Mutating a minibinder against a PIN family toxin

The target is the PIN family toxin component of a toxin-antitoxin system from Undibacterium.

Target sequence, which may be one domain of the protein: MIPKPVVLDTNVCLDLFLFQNPAVTPILDILSAHQLQPVTSRRCRNEWLAVLKYPHLKAYMNDTDAAIAHFDALIQVIEPDEDAANAVLPQCKDKDDQKFVVVAAGSQAIALVSKDKALLKLNKRLQKSGRFPVLTPADFIKRFNGAAS

Starting minibinder sequence: NAAVTAGLSRRELARLRRRLRRLYREYENFEGTPEERRRWLERRLREIFPNVPSERLREMVERFIENMQVPAKSPHMRRIRKNTIIELLIQLAQ

The predicted pose of the binder on its target:
Amino acid sequence: MIPKPVVLDTNVCLDLFLFQNPAVTPILDILSAHQLQPVTSRRCRNEWLAVLKYPHLKAYMNDTDAAIAHFDALIQVIEPDEDAANAVLPQCKDKDDQKFVVVAAGSQAIALVSKDKALLKLNKRLQKSGRFPVLTPADFIKRFNGAAS
Amino acid sequence: NAAVTAGLSRRELARLRRRLRRLYREYENFEGTPEERRRWLERRLREIFPNVPSERLREMVERFIENMQVPAKSPHMRRIRKNTIIELLIQLAQ
């Protein structure tokens, strides 16, 4: 059985691997329990690395190194065909968010997990086109805790 | 370390994060001199964290203002900066 892909945006990754926010960390158990494989692209991973270089996060270098190691141990890098994906996908109003939609479509992800309103606004259009939902961490947890059988 | 909690429940942390998000938005929209903005921020942080010593609160103000200077040219990057600043404030308050 090939694990089903899921995409986590940068803020969700920060909550999981750096801040360890207990409202979000149950996602880790869900990934294991439901055989879900988090995936990213090189562009999405580059944003994650760039954010970890922010001055206030750099002062906590040991924590950021551990966060990078955990991210890389859990999340698989894929290379979506960005031009092909963007030709048929709804476009996020914020161009910096679009790369998450691209990797979710290119991996046939079962969900894109995000706290970002610009991404969340695409949820209905993406589902109507038969692709994937865009869910908050809370909604993702609720969906998979209730469906765990 | 970023994993340290102040003994707050999950619900209490969620409420604190909501208050800090509101504070962040209010600061962004507050028109004033740099000193007026600093004094406003210190007052608001004291309301949210009444038990934090004044020296620590002033450090929180300084870190907030310093990190608002980190470049963030898109709405997406500005939301990331906001999230990281809010978490820094929680860490410093402990």
């Amino acid at each position: 059985m090939i694990p089903k892909p899921v995409v986590l945006d940068t803020n969700v990754c920060l909550d999981l691997f750096l801040f360890q926010n207990p409202a979000v960390t149950p996602i880790l158990d869900i990934l294991s329990a439901h055989q879900l494989q988090p995936v990213t692209s090189r562009r999405c991973r580059n944003e994650w690395l760039a954010v970890l270089k922010y001055p206030h996060l750099k002062a906590y270098m040991n924590d950021t190194d551990a966060a990078i190691a955990h991210f890389d141990a859990l999340i698989q890098v894929i290379e979506p065909d960005e031009d092909a994906a963007n030709a048929v996908l709804p476009q996020c109003k914020d161009k910096d968010d679009q790369k998450f939609v691209v990797v979710a479509a290119g991996s046939q992800a079962i969900a894109l997990v995000s706290k970002d309103k610009a991404l969340l606004k695409l949820n209905k259009r993406l589902q109507k086109s038969g692709r994937f939902p865009v869910l908050t961490p809370a909604d993702f947890i609720k969906r998979f805790n209730g469906a765990a059988s | 370390n970023a994993a340290v909690t102040a003994g707050l429940s999950r619900r209490e942390l969620a409420r604190l994060r909501r208050r800090l998000r509101r504070l962040y938005r209010e600061y962004e929209n507050f028109e004033g001199t740099p000193e007026e903005r600093r004094r406003w921020l210190e007052r608001r942080l004291r309301e949210i964290f009444p038990n934090v010593p004044s020296e620590r609160l002033r450090e929180m103000v300084e870190r907030f203002i310093e990190n608002m200077q980190v470049p963030a040219k898109s709405p997406h990057m500005r939301r990331i900066r906001k999230n990281t600043i809010i978490e820094l404030l929680i860490q410093l308050a402990q």

All structures and outcomes described here are computed predictions, and none has been tested in the laboratory.

In round 1, the binder mutation H76Y is predicted to weaken binding greatly. H76, in helix 5, hydrogen bonds to the target's E47, D97 and D116, rests against D96 and makes a backbone hydrogen bond with D94. Histidine is compact and can donate hydrogen bonds from both ring nitrogens when protonated, which suits an acidic pocket. The longer tyrosine probably cannot reproduce that network, and the variant has no reliable placement on the target. H76 stays.

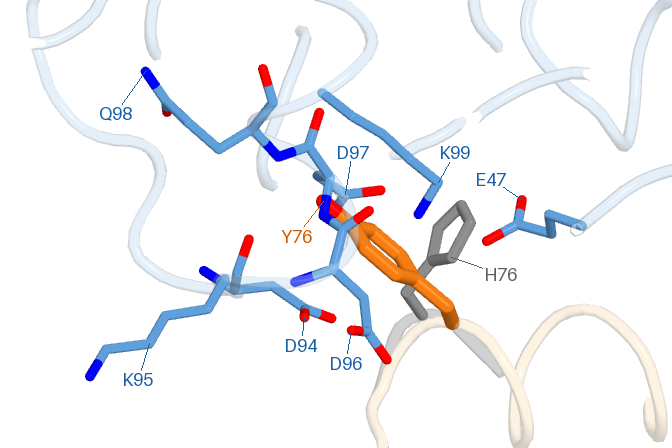
H76Y laid onto the earlier design's pose near target E47, D94, D96 and D97, with the old side chain in gray, the new one in orange and target residues in blue. Throughout, dashed lines are the polar contacts of just the one model drawn; the text counts only contacts that most of the models share.

Round 2 tries V70G+H76N, and predicted affinity falls sharply. The binder's V70 lies in a loop against target Y54 and P55. Glycine removes that side chain and loosens the backbone, while asparagine at 76 is polar but cannot carry a positive charge. No trustworthy bound structure emerges, and either mutation could be responsible. Both are dropped.

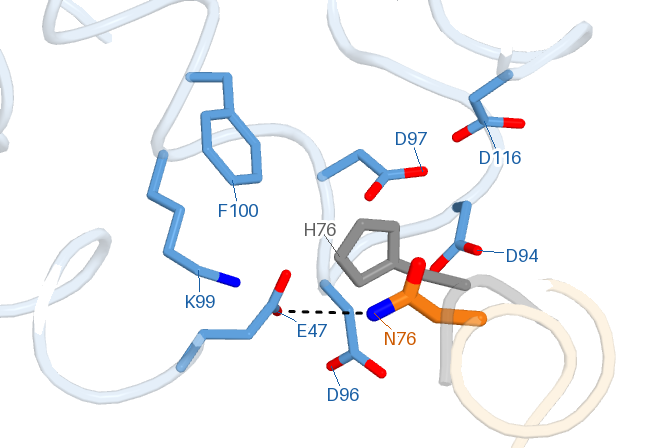
H76N among target E47, D94, D96, D97 and D116.

Round 3, R17K+S74V, is expected to reduce affinity greatly. R17, in binder helix 2, only grazes target N21, whereas the loop residue S74 hydrogen bonds to target D96. Valine has no hydroxyl to offer that carboxylate, making it the likelier cause. However, the mutations are not tested separately and the variant's position on the target is uncertain. Neither is kept.

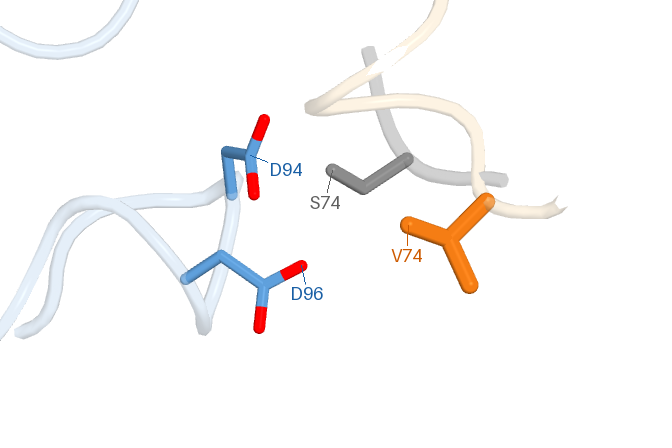
S74V beside target D94 and D96.

In round 4, T84A+E87Q is predicted to impair binding. Both positions are in binder helix 5. T84 hydrogen bonds to target H56 and nestles against F19 and L57, while E87 touches target F19 and lies near the like-charged D15. Glutamine should ease that repulsion, but alanine gives up a hydroxyl and some packing, which may cost more. The modelled complex is too uncertain to confirm this, and the starting design stands.

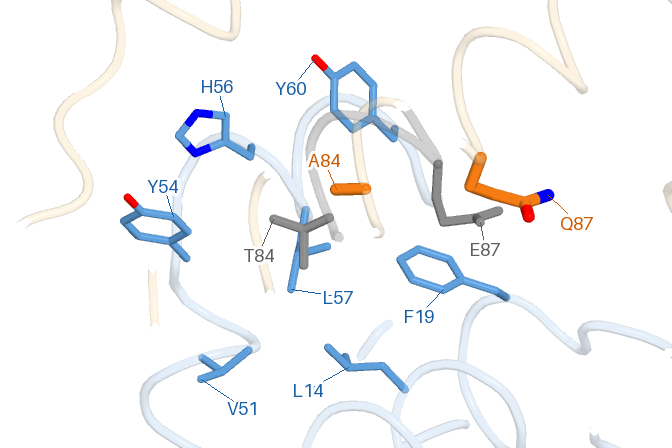
T84A+E87Q with target F19, H56, L57 and Y60.

With P75V in round 5, predicted affinity falls. The binder's P75 sits at the start of helix 5 and only brushes target D94, so its contacts do not explain the result. Proline often suits the first turn of a helix and may help position the neighboring H76. The valine variant cannot be placed with confidence, and proline is retained.

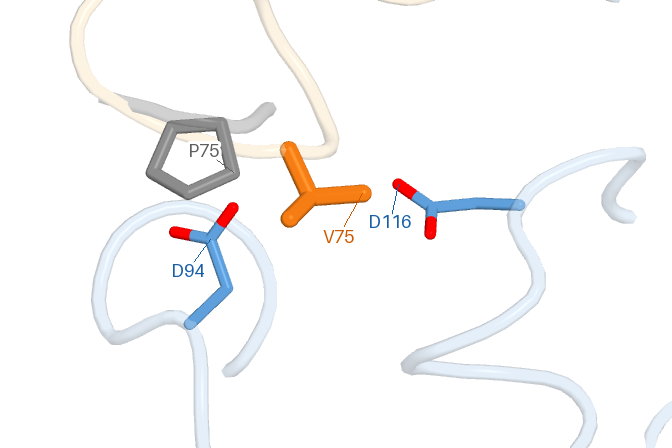
P75V near target D94 and D116.

Round 6 combines A2S+I80L+N83F+T84Q and leaves predicted affinity about unchanged. Binder position 2, in helix 1, has no lasting target contact with either side chain. In helix 5, leucine at 80 keeps target T10 and E47 but trades V51 for N11. Phenylalanine at 83 replaces a hydrogen bond to target N11 with packing across N11, L14, D15 and F19. Glutamine at 84 loses the hydrogen bond to target H56 and forms one to the backbone of V51. Gains and losses may cancel, and the set is not carried forward.

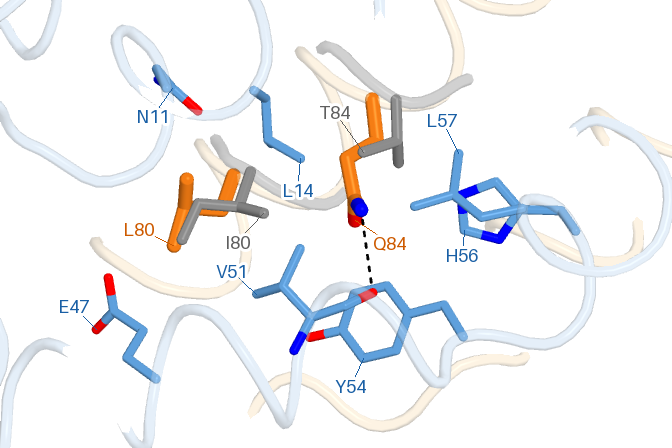
I80L+T84Q with target N11, E47, V51, Y54, H56 and L57.

In round 7, R10G is predicted to strengthen binding. The arginine, in binder helix 2, makes only glancing contact with target A23, and the glycine has no persistent contact at all. The contacts therefore offer no clear reason for the gain. This variant becomes the best design so far.

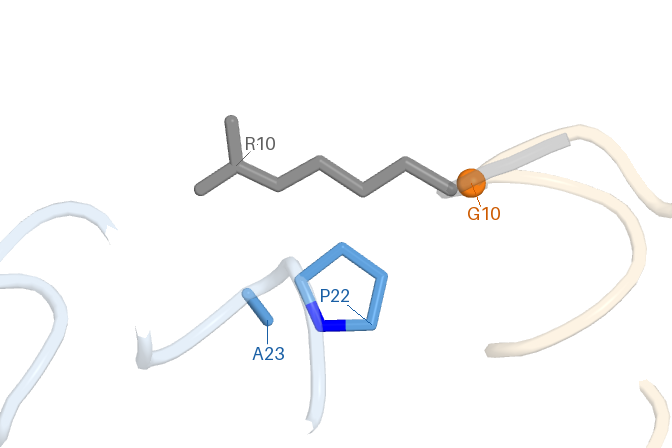
R10G near target P22 and A23.

Round 8 adds L13P, which is expected to reduce affinity severely. Neither residue has a steady contact with the target. Position 13 lies within binder helix 2, however, where proline cannot donate the backbone hydrogen bond that a helix needs. The damage probably passes through the binder's own fold, and leucine stays.

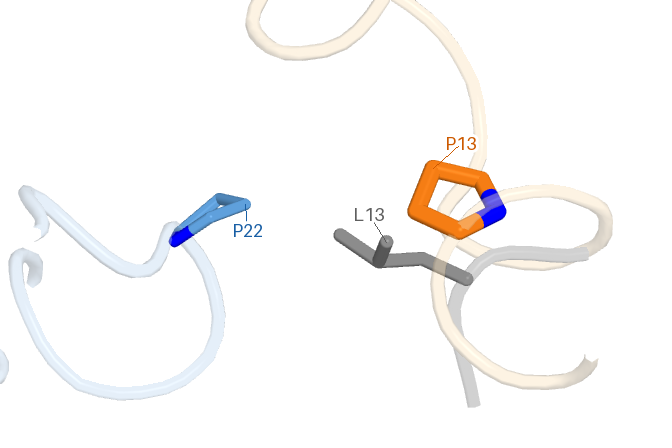
L13P with target P22.

Round 9, R17M+N67F+I80V+E87D, is predicted to weaken binding. Methionine at 17 loses the faint contact with target N21. In binder helix 4, phenylalanine at 67 gives up a hydrogen bond to target H56 and leans on Y54 instead. Valine at 80 keeps target V51 but loses T10. Aspartate at 87 gains a salt bridge to target K115 while remaining close to D15. Among other shifts, the binder's T84 switches its hydrogen bond from target H56 to N11. Poorer bonding to H56 is a plausible cause, though no mutation is isolated. All are discarded.

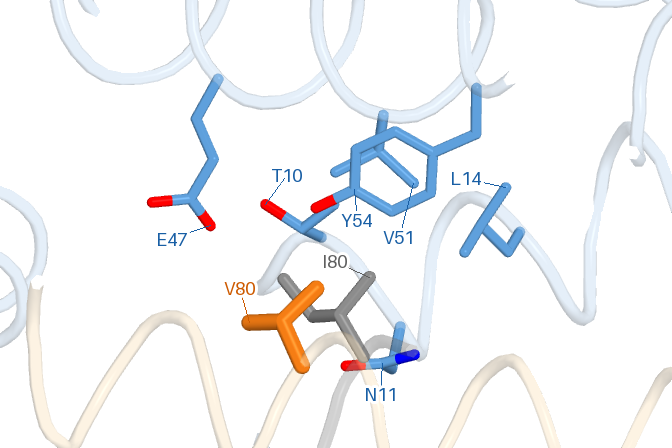
I80V among target T10, N11, E47 and V51.

In round 10, E66A+V70A makes predicted affinity rise sharply. E66, in binder helix 4, hardly reaches target P55, whereas alanine there sits against H56. Alanine at loop position 70 preserves the contact with target Y54. Nearby, the binder's R63 gains a hydrogen bond to the backbone of target H56 and a contact with A59, and the binder's P71 gains a backbone hydrogen bond with target Y54. Some packing against target D94, D96 and D116 is lost. The smaller side chains may let helix 4 and the loop settle closer to the target. The pair is kept, joining R10G in the best design so far.

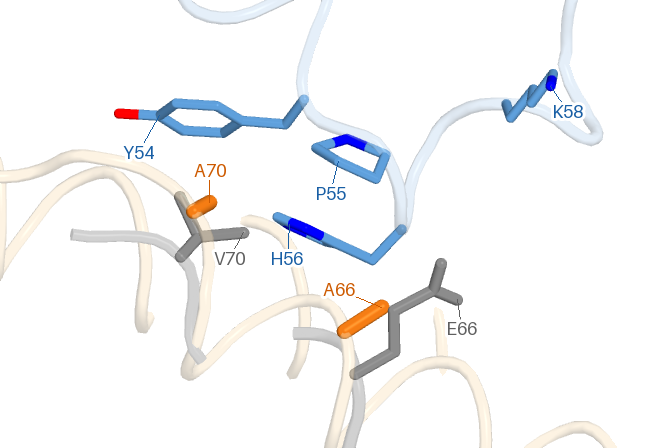
E66A+V70A beside target Y54, P55, H56 and K58.

Round 11, V4A+G10R+I80V+N83F, is expected to enhance affinity. Binder positions 4 and 10 have no stable target contact before or after. Valine at 80 retains target V51 and lets go of T10 and E47. At 83, where asparagine touches only target N11, phenylalanine spreads over N11, L14, D15 and F19. Covering this partly hydrophobic surface is an attractive explanation, but N83F also appears in the neutral round 6 and I80V in the unfavorable round 9, so the credit belongs to the combination. It becomes the best design so far, undoing R10G and showing that glycine at 10 is not essential.

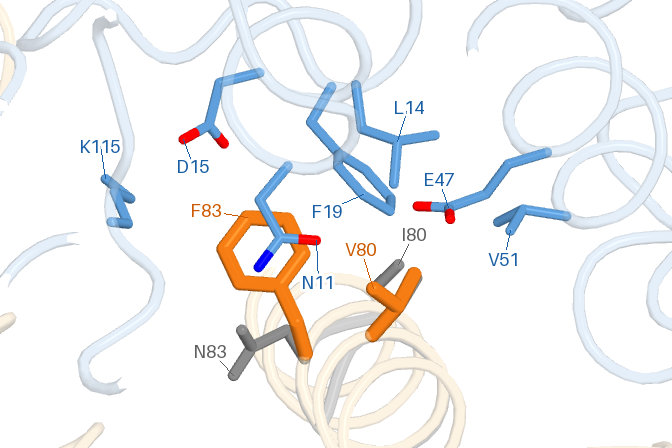
I80V+N83F with target N11, L14, D15, F19 and V51.

In round 12, A70I+T84S+E87Y+L88Y is predicted to impair binding severely. Beforehand, the binder's A70 meets target Y54, T84 bonds to target H56, E87 touches target F19, and L88 lies against target H56, L57 and Y60. Isoleucine and the tyrosines add bulk along this surface, while serine removes a methyl group. Crowding is a reasonable guess, but there is no dependable bound structure to inspect. The set is rejected.

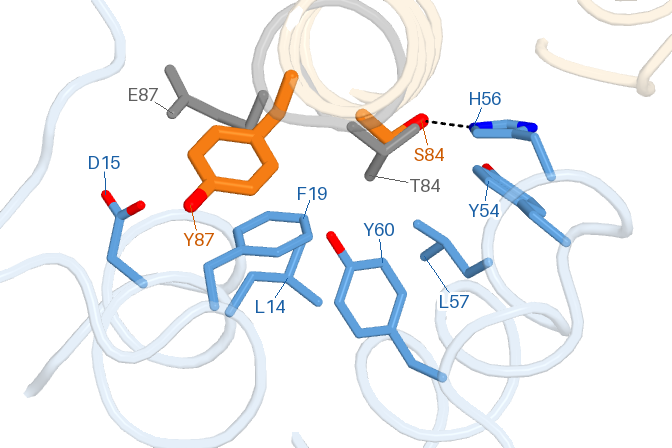
T84S+E87Y near target D15, F19, H56, L57 and Y60.

Round 13 brings S74K+Q91M, and predicted affinity falls steeply. Lysine in the binder's loop replaces serine's hydrogen bond to target D96 with a salt bridge. Methionine in helix 5 still touches target F19 but loses glutamine's hydrogen bonds to the F19 backbone and to Y60. The binder's R79 gains a salt bridge to target D94, while its H76 loses contact with target F100. The new charge pairs apparently fail to repay the lost bonds, or lysine may fit the loop poorly. Neither mutation is kept.

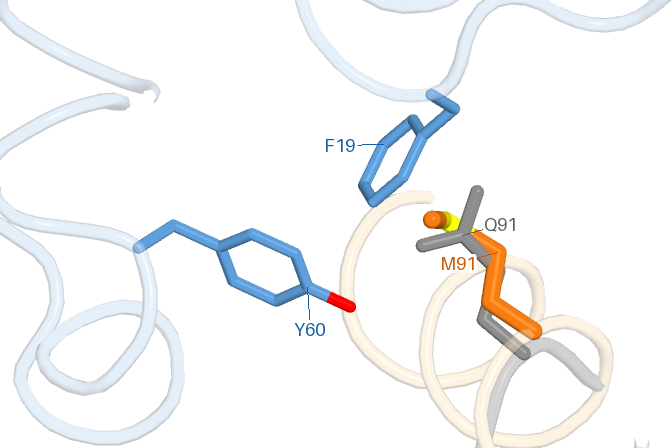
Q91M beside target F19 and Y60.

In round 14, F83L+L88Q is predicted to weaken binding greatly. Leucine at binder position 83 reaches only target N11, giving up L14, D15 and F19. Glutamine at 88 adds a hydrogen bond to the backbone of target H56, but both it and the binder's T84 lose contact with target L57. A salt bridge also forms between binder E87 and target K115. Lost hydrophobic packing seems to outweigh these polar gains, although each mutation's share is unknown. F83 and L88 remain.

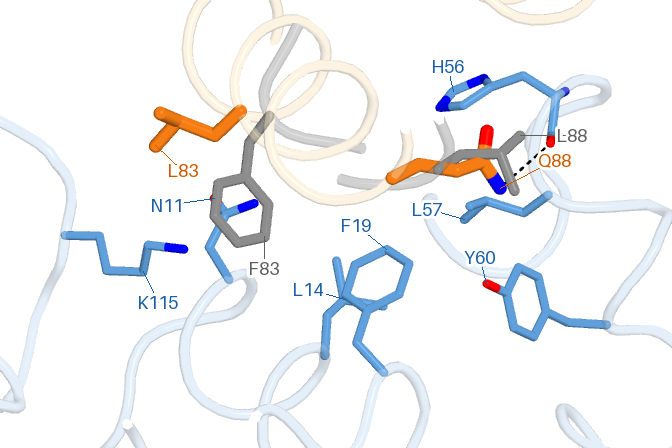
F83L+L88Q with target N11, L14, F19, H56, L57 and Y60.

Round 15 tests R63Q, which is expected to reduce affinity. The arginine in binder helix 4 bonds to the backbone of target H56 and lies against A59, whereas glutamine bonds to target Y60, as the binder's E59 now does too. The binder's A66 and I85 lose contact with target H56, and its Q91 loses the bond to the backbone of target F19. This suggests that the new bonds come at the price of a poorer fit around H56. Arginine is retained.

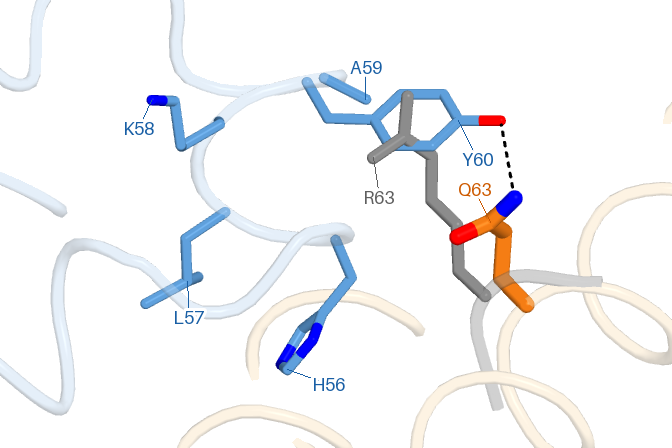
R63Q near target H56, A59 and Y60.

With R63Y in round 16, predicted affinity holds about level. Tyrosine loses arginine's hydrogen bond but lies against target H56 and A59. Contacts between binder A66 and target H56, and between binder F83 and target D15, disappear. Unlike glutamine, the ring stays on the patch that arginine occupies, so its packing may substitute for the bond. The mutation is not adopted.

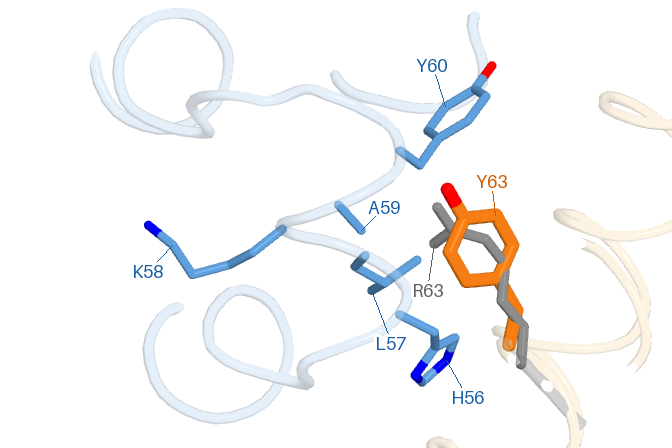
R63Y near target H56, A59 and Y60.

The best design overall comes from round 11. It carries V4A+E66A+V70A+I80V+N83F relative to the start, is predicted to bind much more strongly, and has a confidently modelled interface.

Final minibinder sequence: NAAATAGLSRRELARLRRRLRRLYREYENFEGTPEERRRWLERRLREIFPNVPSERLREMVERFIANMQAPAKSPHMRRVRKFTIIELLIQLAQ

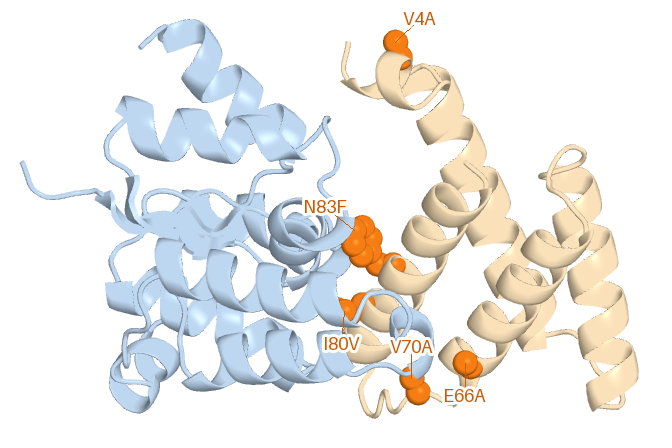
The whole final complex, with the target in pale blue, the binder in pale orange and the side chains that differ from the start as orange spheres.

The predictions favor a binder that meets the target's acidic patch with well-placed hydrogen bond donors and positive charge. The binder's H76 bonds to target E47 and D97, its S74 to target D96, and its R79 pairs with target D97 and D116. Further along helix 5, the favored design offers hydrophobic side chains: valine at 80 against target V51, phenylalanine at 83 over target L14 and F19, and leucine at 88 against target L57 and Y60. Beside them, the binder's T84 and Q91 supply hydrogen bonds to target H56, Y60 and the F19 backbone.

Around target Y54 and H56, the predictions favor small residues at binder positions 66 and 70 together, a hydrogen bonding asparagine at 67, and arginine or tyrosine at 63. Single mutations argue against tyrosine at 76, valine at 75, glutamine at 63 and proline within helix 2. Combined mutations argue, less precisely, against adding bulk at 70, 87 and 88, replacing S74 or Q91, and trading hydrophobic packing for extra polar contacts.